Interviewer: The target is Prefoldin subunit 1: ICLTSLFFVTCRFILQSKGVIHNQLLEKQKIAEEKIKELEQRKSYLERSVKDAEDNIREMLMARRAQ

The starting binder is: FPPALAAAARLGDPETALSLLRIAARSMIDELTEEIETLKRRLERGEDPIEEIDRIIEKVDRAEEGIERGLREVIRAILRA

Computed backbone of the complex, before any changes:
Amino acid sequence: ICLTSLFFVTCRFILQSKGVIHNQLLEKQKIAEEKIKELEQRKSYLERSVKDAEDNIREMLMARRAQ
Amino acid sequence: FPPALAAAARLGDPETALSLLRIAARSMIDELTEEIETLKRRLERGEDPIEEIDRIIEKVDRAEEGIERGLREVIRAILRA
């Protein structure tokens, strides 16, 4: 039931190694999630920009025909 | 970028050029939507999709550039008519 200094050092080393590996995985996942959100935002902006441009061009074409 | 779009613009047919741009842009946006959803699923499974993300970023860059060029061609066709 006595904890030796060797046991204590070994337990701390194992816990530190798990914490480091877990933090590295969380960081990679967070970076990937942020990049995917950026891709979604760029896609949505592109989609809206195309629609707005089409509407404006269609109005210009209709105005030219009405003259 | 459909070569028919540039041909329609050169002939001064802006309605055809706009229709072709609309079709091409819709196809690109739909493809990007599906690829992004695939990235989300791979990430949820614990995969590392970083190479695929970089490739899709390049596709978005190309789509933005291509659509901008196509819009310029449609506008030029309108000004010629």
């Amino acid at each position: 039931i006595c904890l030796t200094s060797l046991f204590f050092v070994t337990c701390r080393f194992i816990l530190q190694s798990k914490g480091v590996i877990h933090n590295q995985l969380l960081e990679k996942q967070k970076i990937a999630e942020e990049k995917i959100k950026e891709l979604e935002q760029r896609k949505s902006y592109l989609e809206r920009s195309v629609k707005d441009a089409e509407d404006n061009i269609r109005e210009m074409l209709m105005a030219r025909r009405a003259q | 970028f459909p070569p028919a779009l540039a041909a329609a613009a050169r002939l001064g047919d802006p309605e055809t050029a706009l229709s072709l741009l609309r079709i091409a842009a819709r196809s690109m946006i739909d493809e990007l939507t599906e690829e992004i959803e695939t990235l989300k699923r791979r990430l949820e499974r614990g995969e590392d999709p970083i190479e695929e993300i970089d490739r899709i970023i390049e596709k978005v860059d190309r789509a933005e550039e291509g659509i901008e060029r196509g819009l310029r061609e449609v506008i030029r066709a309108i000004l010629r008519a």

Designer: All structures and binding changes here are computed predictions, not observations.

Interviewer: Binder Glu64 pairs with target Arg42 and rests against Leu46. Does E64V improve recognition?

Designer: No, predicted recognition worsens. Valine only grazes target Leu46 and cannot form the salt bridge, which probably explains the loss.

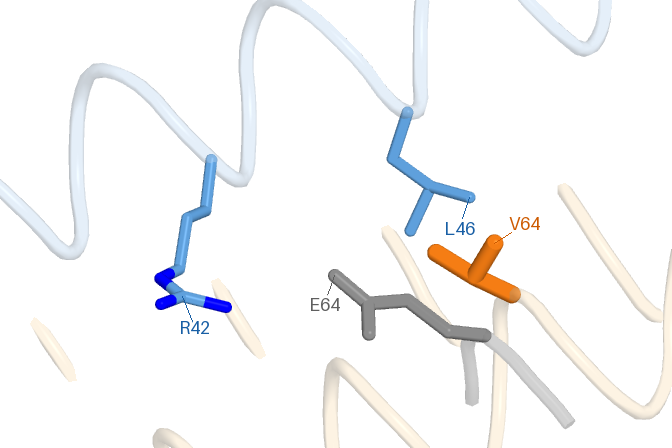
E64V beside target Arg42 and Leu46, with the old side chain gray, the new one orange and target residues blue. Dashes in these pictures mark polar contacts in a single prediction; the discussion ignores those that don't recur across predictions.

Interviewer: Binder Thr33 hydrogen-bonds to target Lys43, and binder Lys40 meets target Ile36 and Glu40. What happens with T33S/K40R?

Designer: Predicted binding stays put. Serine keeps the hydrogen bond and arginine the salt bridge to target Glu40, apparently enough despite losing Ile36.

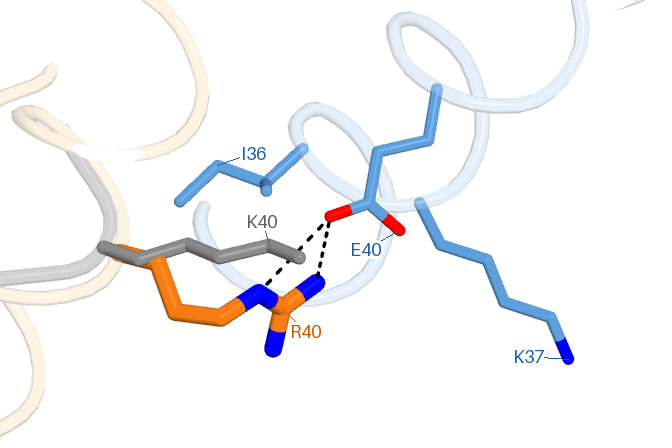
K40R beside target Ile36, Lys37 and Glu40.

Interviewer: Evaluate E15N/L43F/E64N/L71N against the running best. The glutamates pair with target Arg65 and Arg42; the leucines touch target Gln29, Ala32, Glu33 and Ala53.

Designer: It probably underperforms. Phenylalanine adds target Ile36, but both salt bridges vanish. Losing the Arg42 pairing is a plausible cause, given E64V.

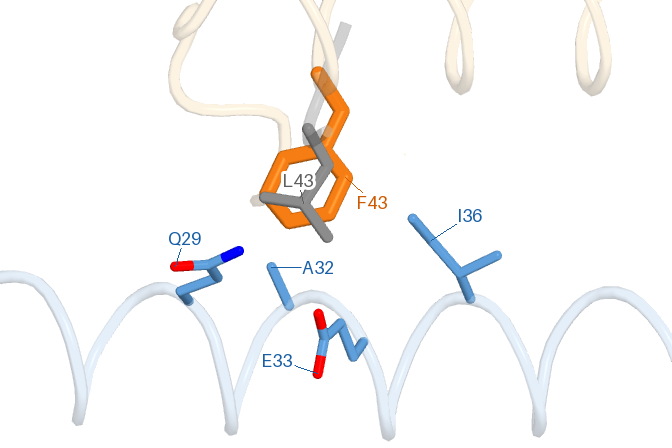
L43F beside target Gln29, Ala32, Glu33 and Ile36.

Interviewer: In the binder's loops, Pro49 has no steady partner and Ala81 skims target Arg64. Does P49I/A81Q improve recognition?

Designer: Yes, predicted recognition improves, making this the running best. Isoleucine reaches target Ala32 and binder Ile50 shifts toward target Lys28 and Ile31, while glutamine still skims Arg64. Added nonpolar contact may help, but neither edit is isolated.

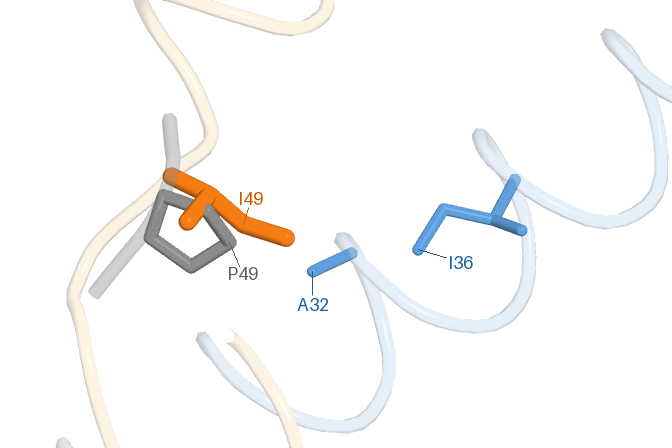
P49I beside target Ala32 and Ile36.

Interviewer: Binder Leu21, in helix 2, makes no lasting target contact. What happens with L21W?

Designer: Predicted binding increases, and the edit carries forward. Tryptophan covers target Val50, Ala53 and Glu54, its broad ring likely filling space that leucine cannot reach.

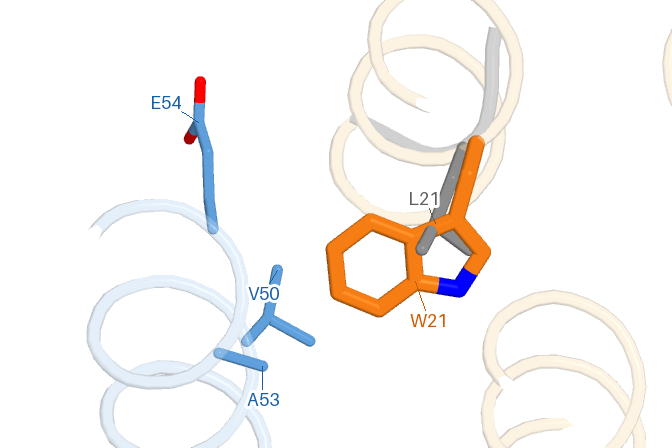
L21W beside target Val50, Ala53 and Glu54.

Interviewer: Evaluate R22S/T33D. Binder Arg22 pairs with target Glu54, and binder Thr33 hydrogen-bonds to target Lys43.

Designer: It probably matches the running best, which stays. Aspartate forms a salt bridge with target Lys43, while target Glu54 hydrogen-bonds to the serine and pairs with binder Arg26. These exchanges seem to balance.

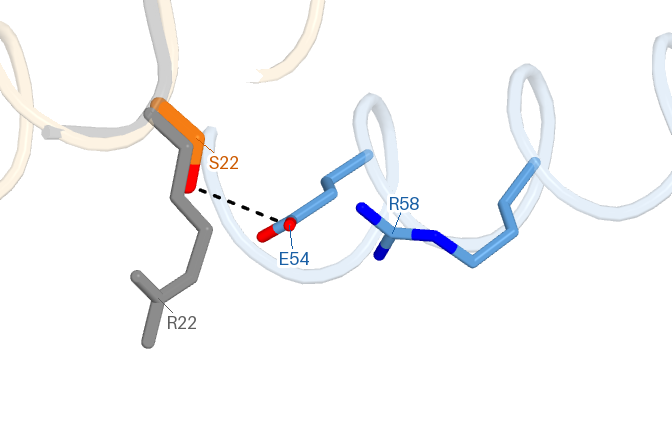
R22S beside target Glu54 and Arg58.

Interviewer: Binder Ile29 lies against target Lys43, Leu46, Glu47 and Val50, and binder Glu64 pairs with target Arg42. Does I29D/E64N improve recognition?

Designer: No, predicted recognition worsens sharply. Aspartate pairs with target Lys43 but sits near negatively charged Glu47, and asparagine loses the Arg42 bridge. Repulsion and lost packing may compound that missing pair.

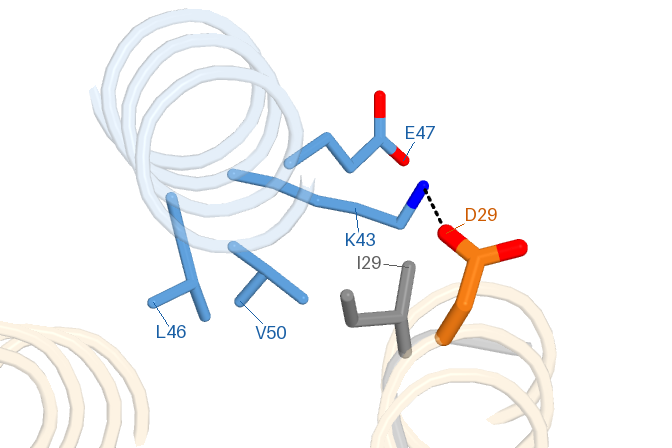
I29D beside target Lys43, Leu46, Glu47 and Val50.

Interviewer: Binder Ile49 now only brushes target Ala32 and Ile36, while binder Ile57 contacts target Leu39. What happens with I49V/I57V?

Designer: Predicted binding holds steady. The valines still brush target Ala32 and contact Leu39, so the extra carbons appear dispensable.

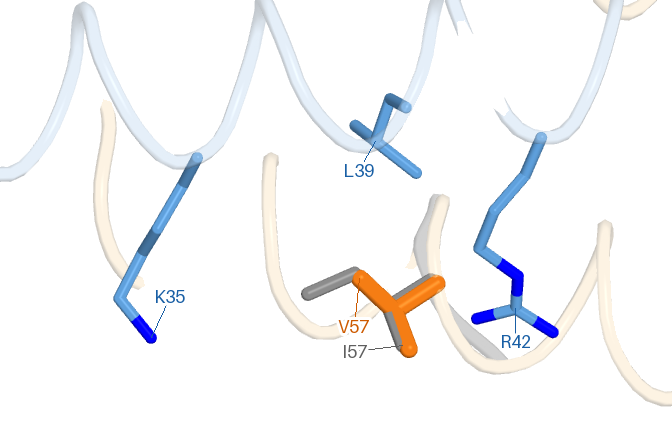
I57V beside target Lys35, Leu39 and Arg42.

Interviewer: Evaluate E37G/V60A. Binder Glu37 sits near like-charged target Glu40, and binder Val60 touches target Leu39 and Arg42.

Designer: This candidate probably ties the running best. Glycine removes the repulsion, while alanine keeps only faint contact. The effects may cancel, or both may be small.

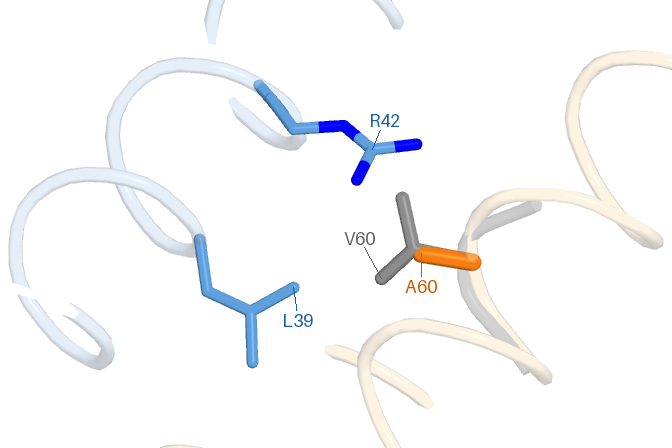
V60A beside target Leu39 and Arg42.

Interviewer: Does I36L/E37F/D48M/E64W improve recognition? Binder Ile36 touches target Leu39, Glu40 and Lys43, and binder Glu37 neighbours that glutamate. Binder Asp48 and Glu64 pair with target Lys28 and Arg42.

Designer: No, predicted recognition is far worse. Leucine keeps its partners and phenylalanine finds none. Methionine touches target Lys28, and tryptophan target Tyr45, Leu46 and Ser49, but this packing apparently cannot replace the salt bridges.

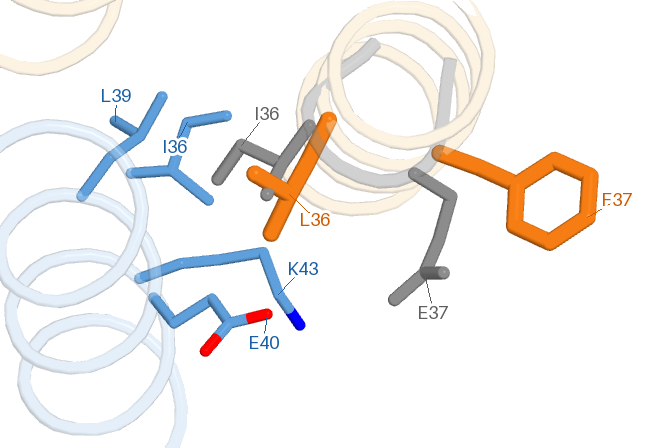
I36L/E37F beside target Ile36, Leu39, Glu40 and Lys43.

Interviewer: What happens with L18W/I57V/V60E/I67M? Binder Leu18 touches target Glu54, Ile57 and Arg58; the others, in helix 3, cover target Leu39, Arg42, Leu46 and Val50.

Designer: Predicted binding is about the same. Tryptophan trades target Arg58 for Ala53, methionine keeps Leu46, and valine and glutamate make only glancing contact. New packing elsewhere may compensate.

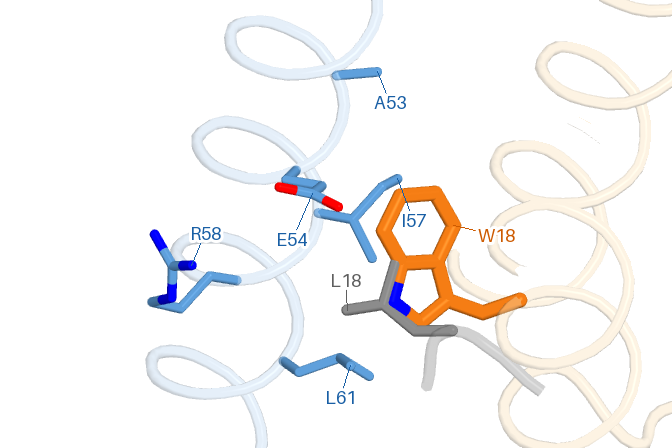
L18W beside target Ala53, Glu54, Ile57, Arg58 and Leu61.

Interviewer: Evaluate L18F alone, replacing that same leucine against target Glu54, Ile57 and Arg58.

Designer: It probably matches the running best and is not kept. The ring retains those partners and adds target Leu61; the contacts do not explain why no gain follows.

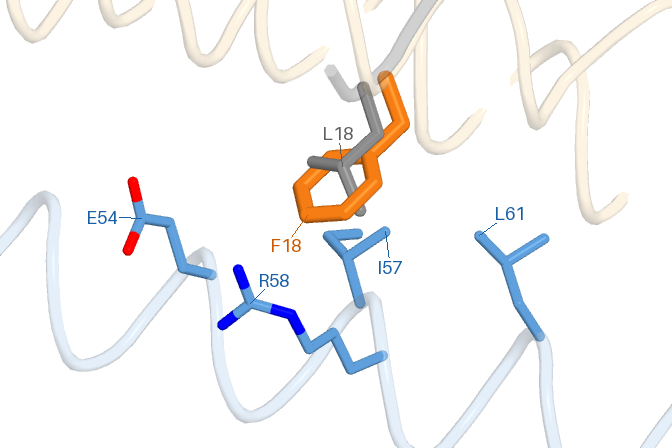
L18F beside target Glu54, Ile57, Arg58 and Leu61.

Interviewer: Binder Glu15 pairs with target Arg65, and binder Ile56 touches target Leu39. Does E15I/I56L improve recognition?

Designer: No, predicted recognition is unaffected. Leucine keeps target Leu39, while isoleucine merely grazes Leu61 and Arg65, suggesting that this outlying salt bridge is expendable.

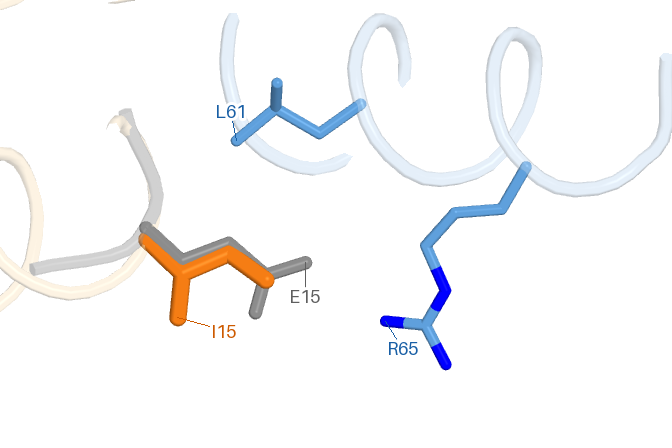
E15I beside target Leu61 and Arg65.

Interviewer: What happens with I29T/L32E/D48I/E64Q? Binder Ile29 spans target Lys43, Leu46, Glu47 and Val50, binder Leu32 skims that lysine, and the two acids pair with target Lys28 and Arg42.

Designer: Predicted binding falls steeply. Threonine keeps only target Leu46 and Glu47, the new glutamate hardly reaches Lys43, and both salt bridges disappear. Thinner packing and lost charge pairing probably share the blame.

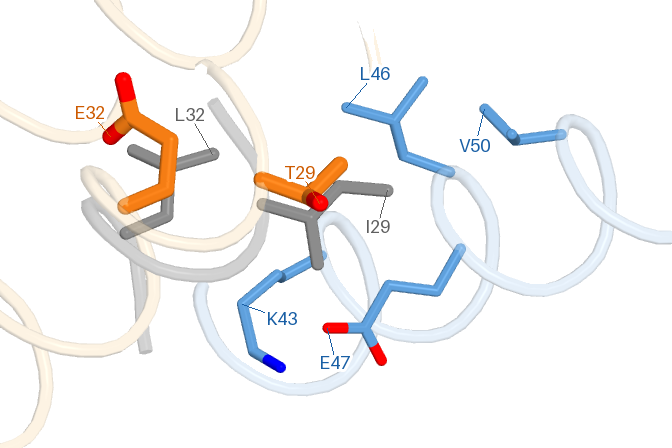
I29T/L32E beside target Lys43, Leu46, Glu47 and Val50.

Interviewer: Evaluate E15K/D54Q/I57N/I78M. The acids pair with target Arg65 and Lys35; the isoleucines touch target Leu39, Ile57 and Leu61.

Designer: It probably equals the running best. Both bridges go, and lysine faces like-charged target Arg65. However, asparagine hydrogen-bonds to target Arg42 and methionine meets target Ile57, Met60 and Arg64, perhaps offsetting that.

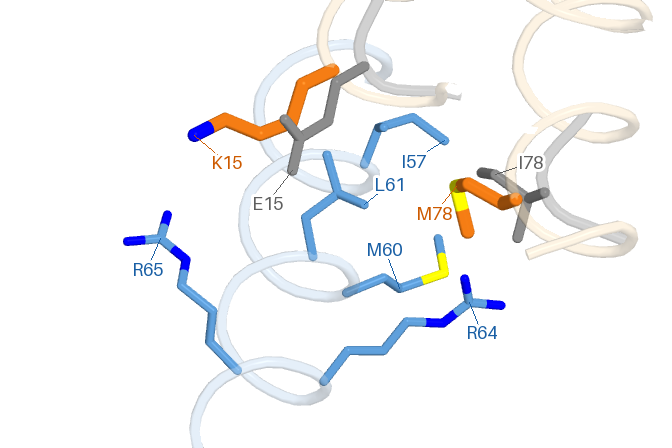
I78M/E15K beside target Ile57, Met60, Leu61, Arg64 and Arg65.

Interviewer: Does I36N/K40S/I50N/I53W improve recognition? Together, the old residues cover target Ala32, Lys35, Ile36, Leu39, Glu40 and Lys43.

Designer: No, predicted recognition worsens. The asparagines and tryptophan reach only target Lys35 and Leu39, and serine loses the Glu40 salt bridge. Small polar groups likely cover this partly nonpolar stretch poorly, though no edit is isolated.

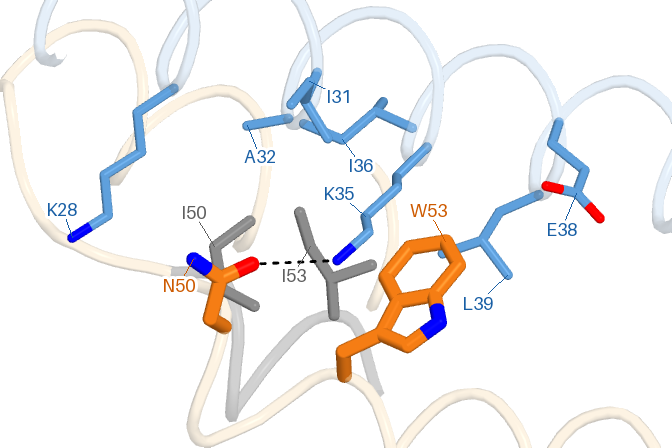
I53W/I50N beside target Ile31, Ala32, Lys35, Ile36 and Leu39.

Interviewer: What happens with F1M/L18F/R22S/V60A? Binder Phe1 has no stable partner. The leucine touches target Glu54, Ile57 and Arg58, the arginine pairs with Glu54, and the valine meets target Leu39 and Arg42.

Designer: Predicted binding increases, giving a new running best. Phenylalanine adds target Leu61, and binder Ser22 and Arg26 share target Glu54. Methionine stays unengaged and alanine makes little contact. L18F, R22S and V60A each appear in earlier neutral candidates, so the combination or F1M may matter; the contacts cannot settle it.

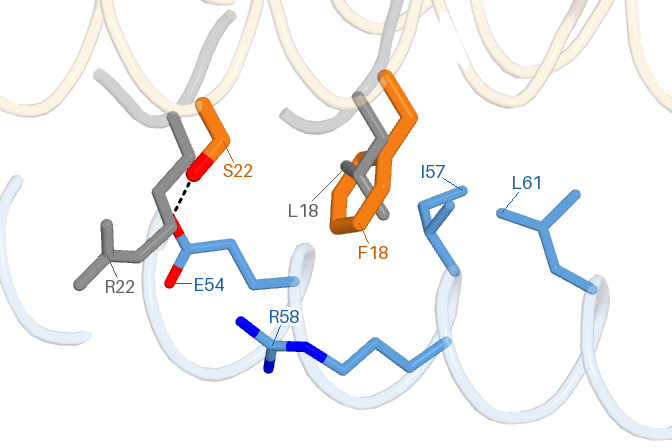
L18F/R22S beside target Glu54, Ile57, Arg58 and Leu61.

Interviewer: Evaluate L43N/I50E. Binder Leu43 touches target Gln29, Ala32 and Glu33, and binder Ile50 touches target Ile31 and Ala32.

Designer: It probably matches the running best, which stays. Asparagine makes a backbone hydrogen bond with target Gln29, and glutamate grazes Lys28. Binder Ile49 settles against target Ala32, possibly replacing lost packing.

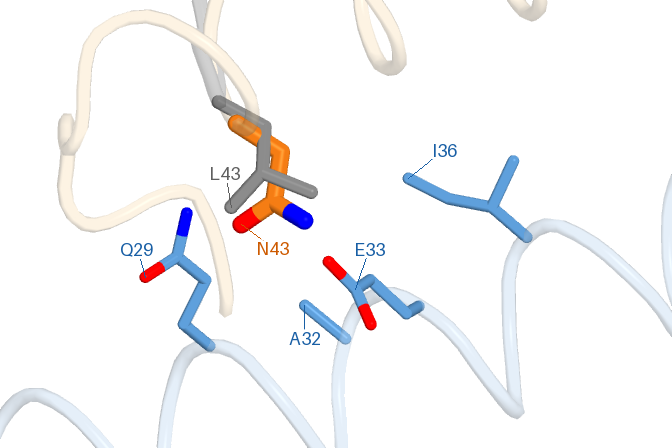
L43N beside target Gln29, Ala32, Glu33 and Ile36.

Interviewer: Which candidate is best overall?

Designer: The one carrying F1M/L18F/L21W/R22S/P49I/V60A/A81Q, predicted to bind far better than the start, with a confidently modelled interface: MPPALAAAARLGDPETAFSLWSIAARSMIDELTEEIETLKRRLERGEDIIEEIDRIIEKADRAEEGIERGLREVIRAILRQ

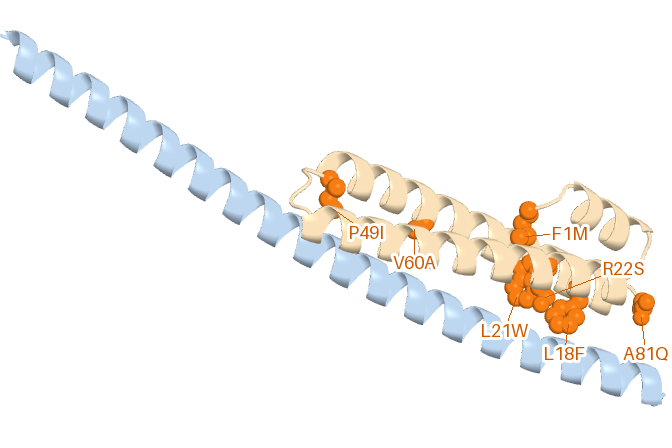
The final complex, with the target pale blue, the binder pale orange and changed side chains as orange spheres.

Interviewer: What does this target want from a binder?

Designer: The predictions favor two helices laying nonpolar side chains along the target's helix, flanked by complementary charges. Single edits give the clearest evidence: tryptophan at binder position 21, over target Val50, Ala53 and Glu54, and glutamate at binder position 64, paired with target Arg42.

Grouped edits less firmly support keeping binder Ile29, Ile36 and Ile53 for packing, and binder Lys40 and Asp48 opposite target Glu40 and Lys28. Binder Phe18, Ser22 and Ile49 belong to improving combinations, while positions 15, 57 and 60 tolerate varied chemistry.

The predictions argue against short polar residues across the central nonpolar contacts, especially an acid at binder position 29 beside target Glu47. Above all, they disfavor replacing binder Glu64, since every candidate without it fares worse.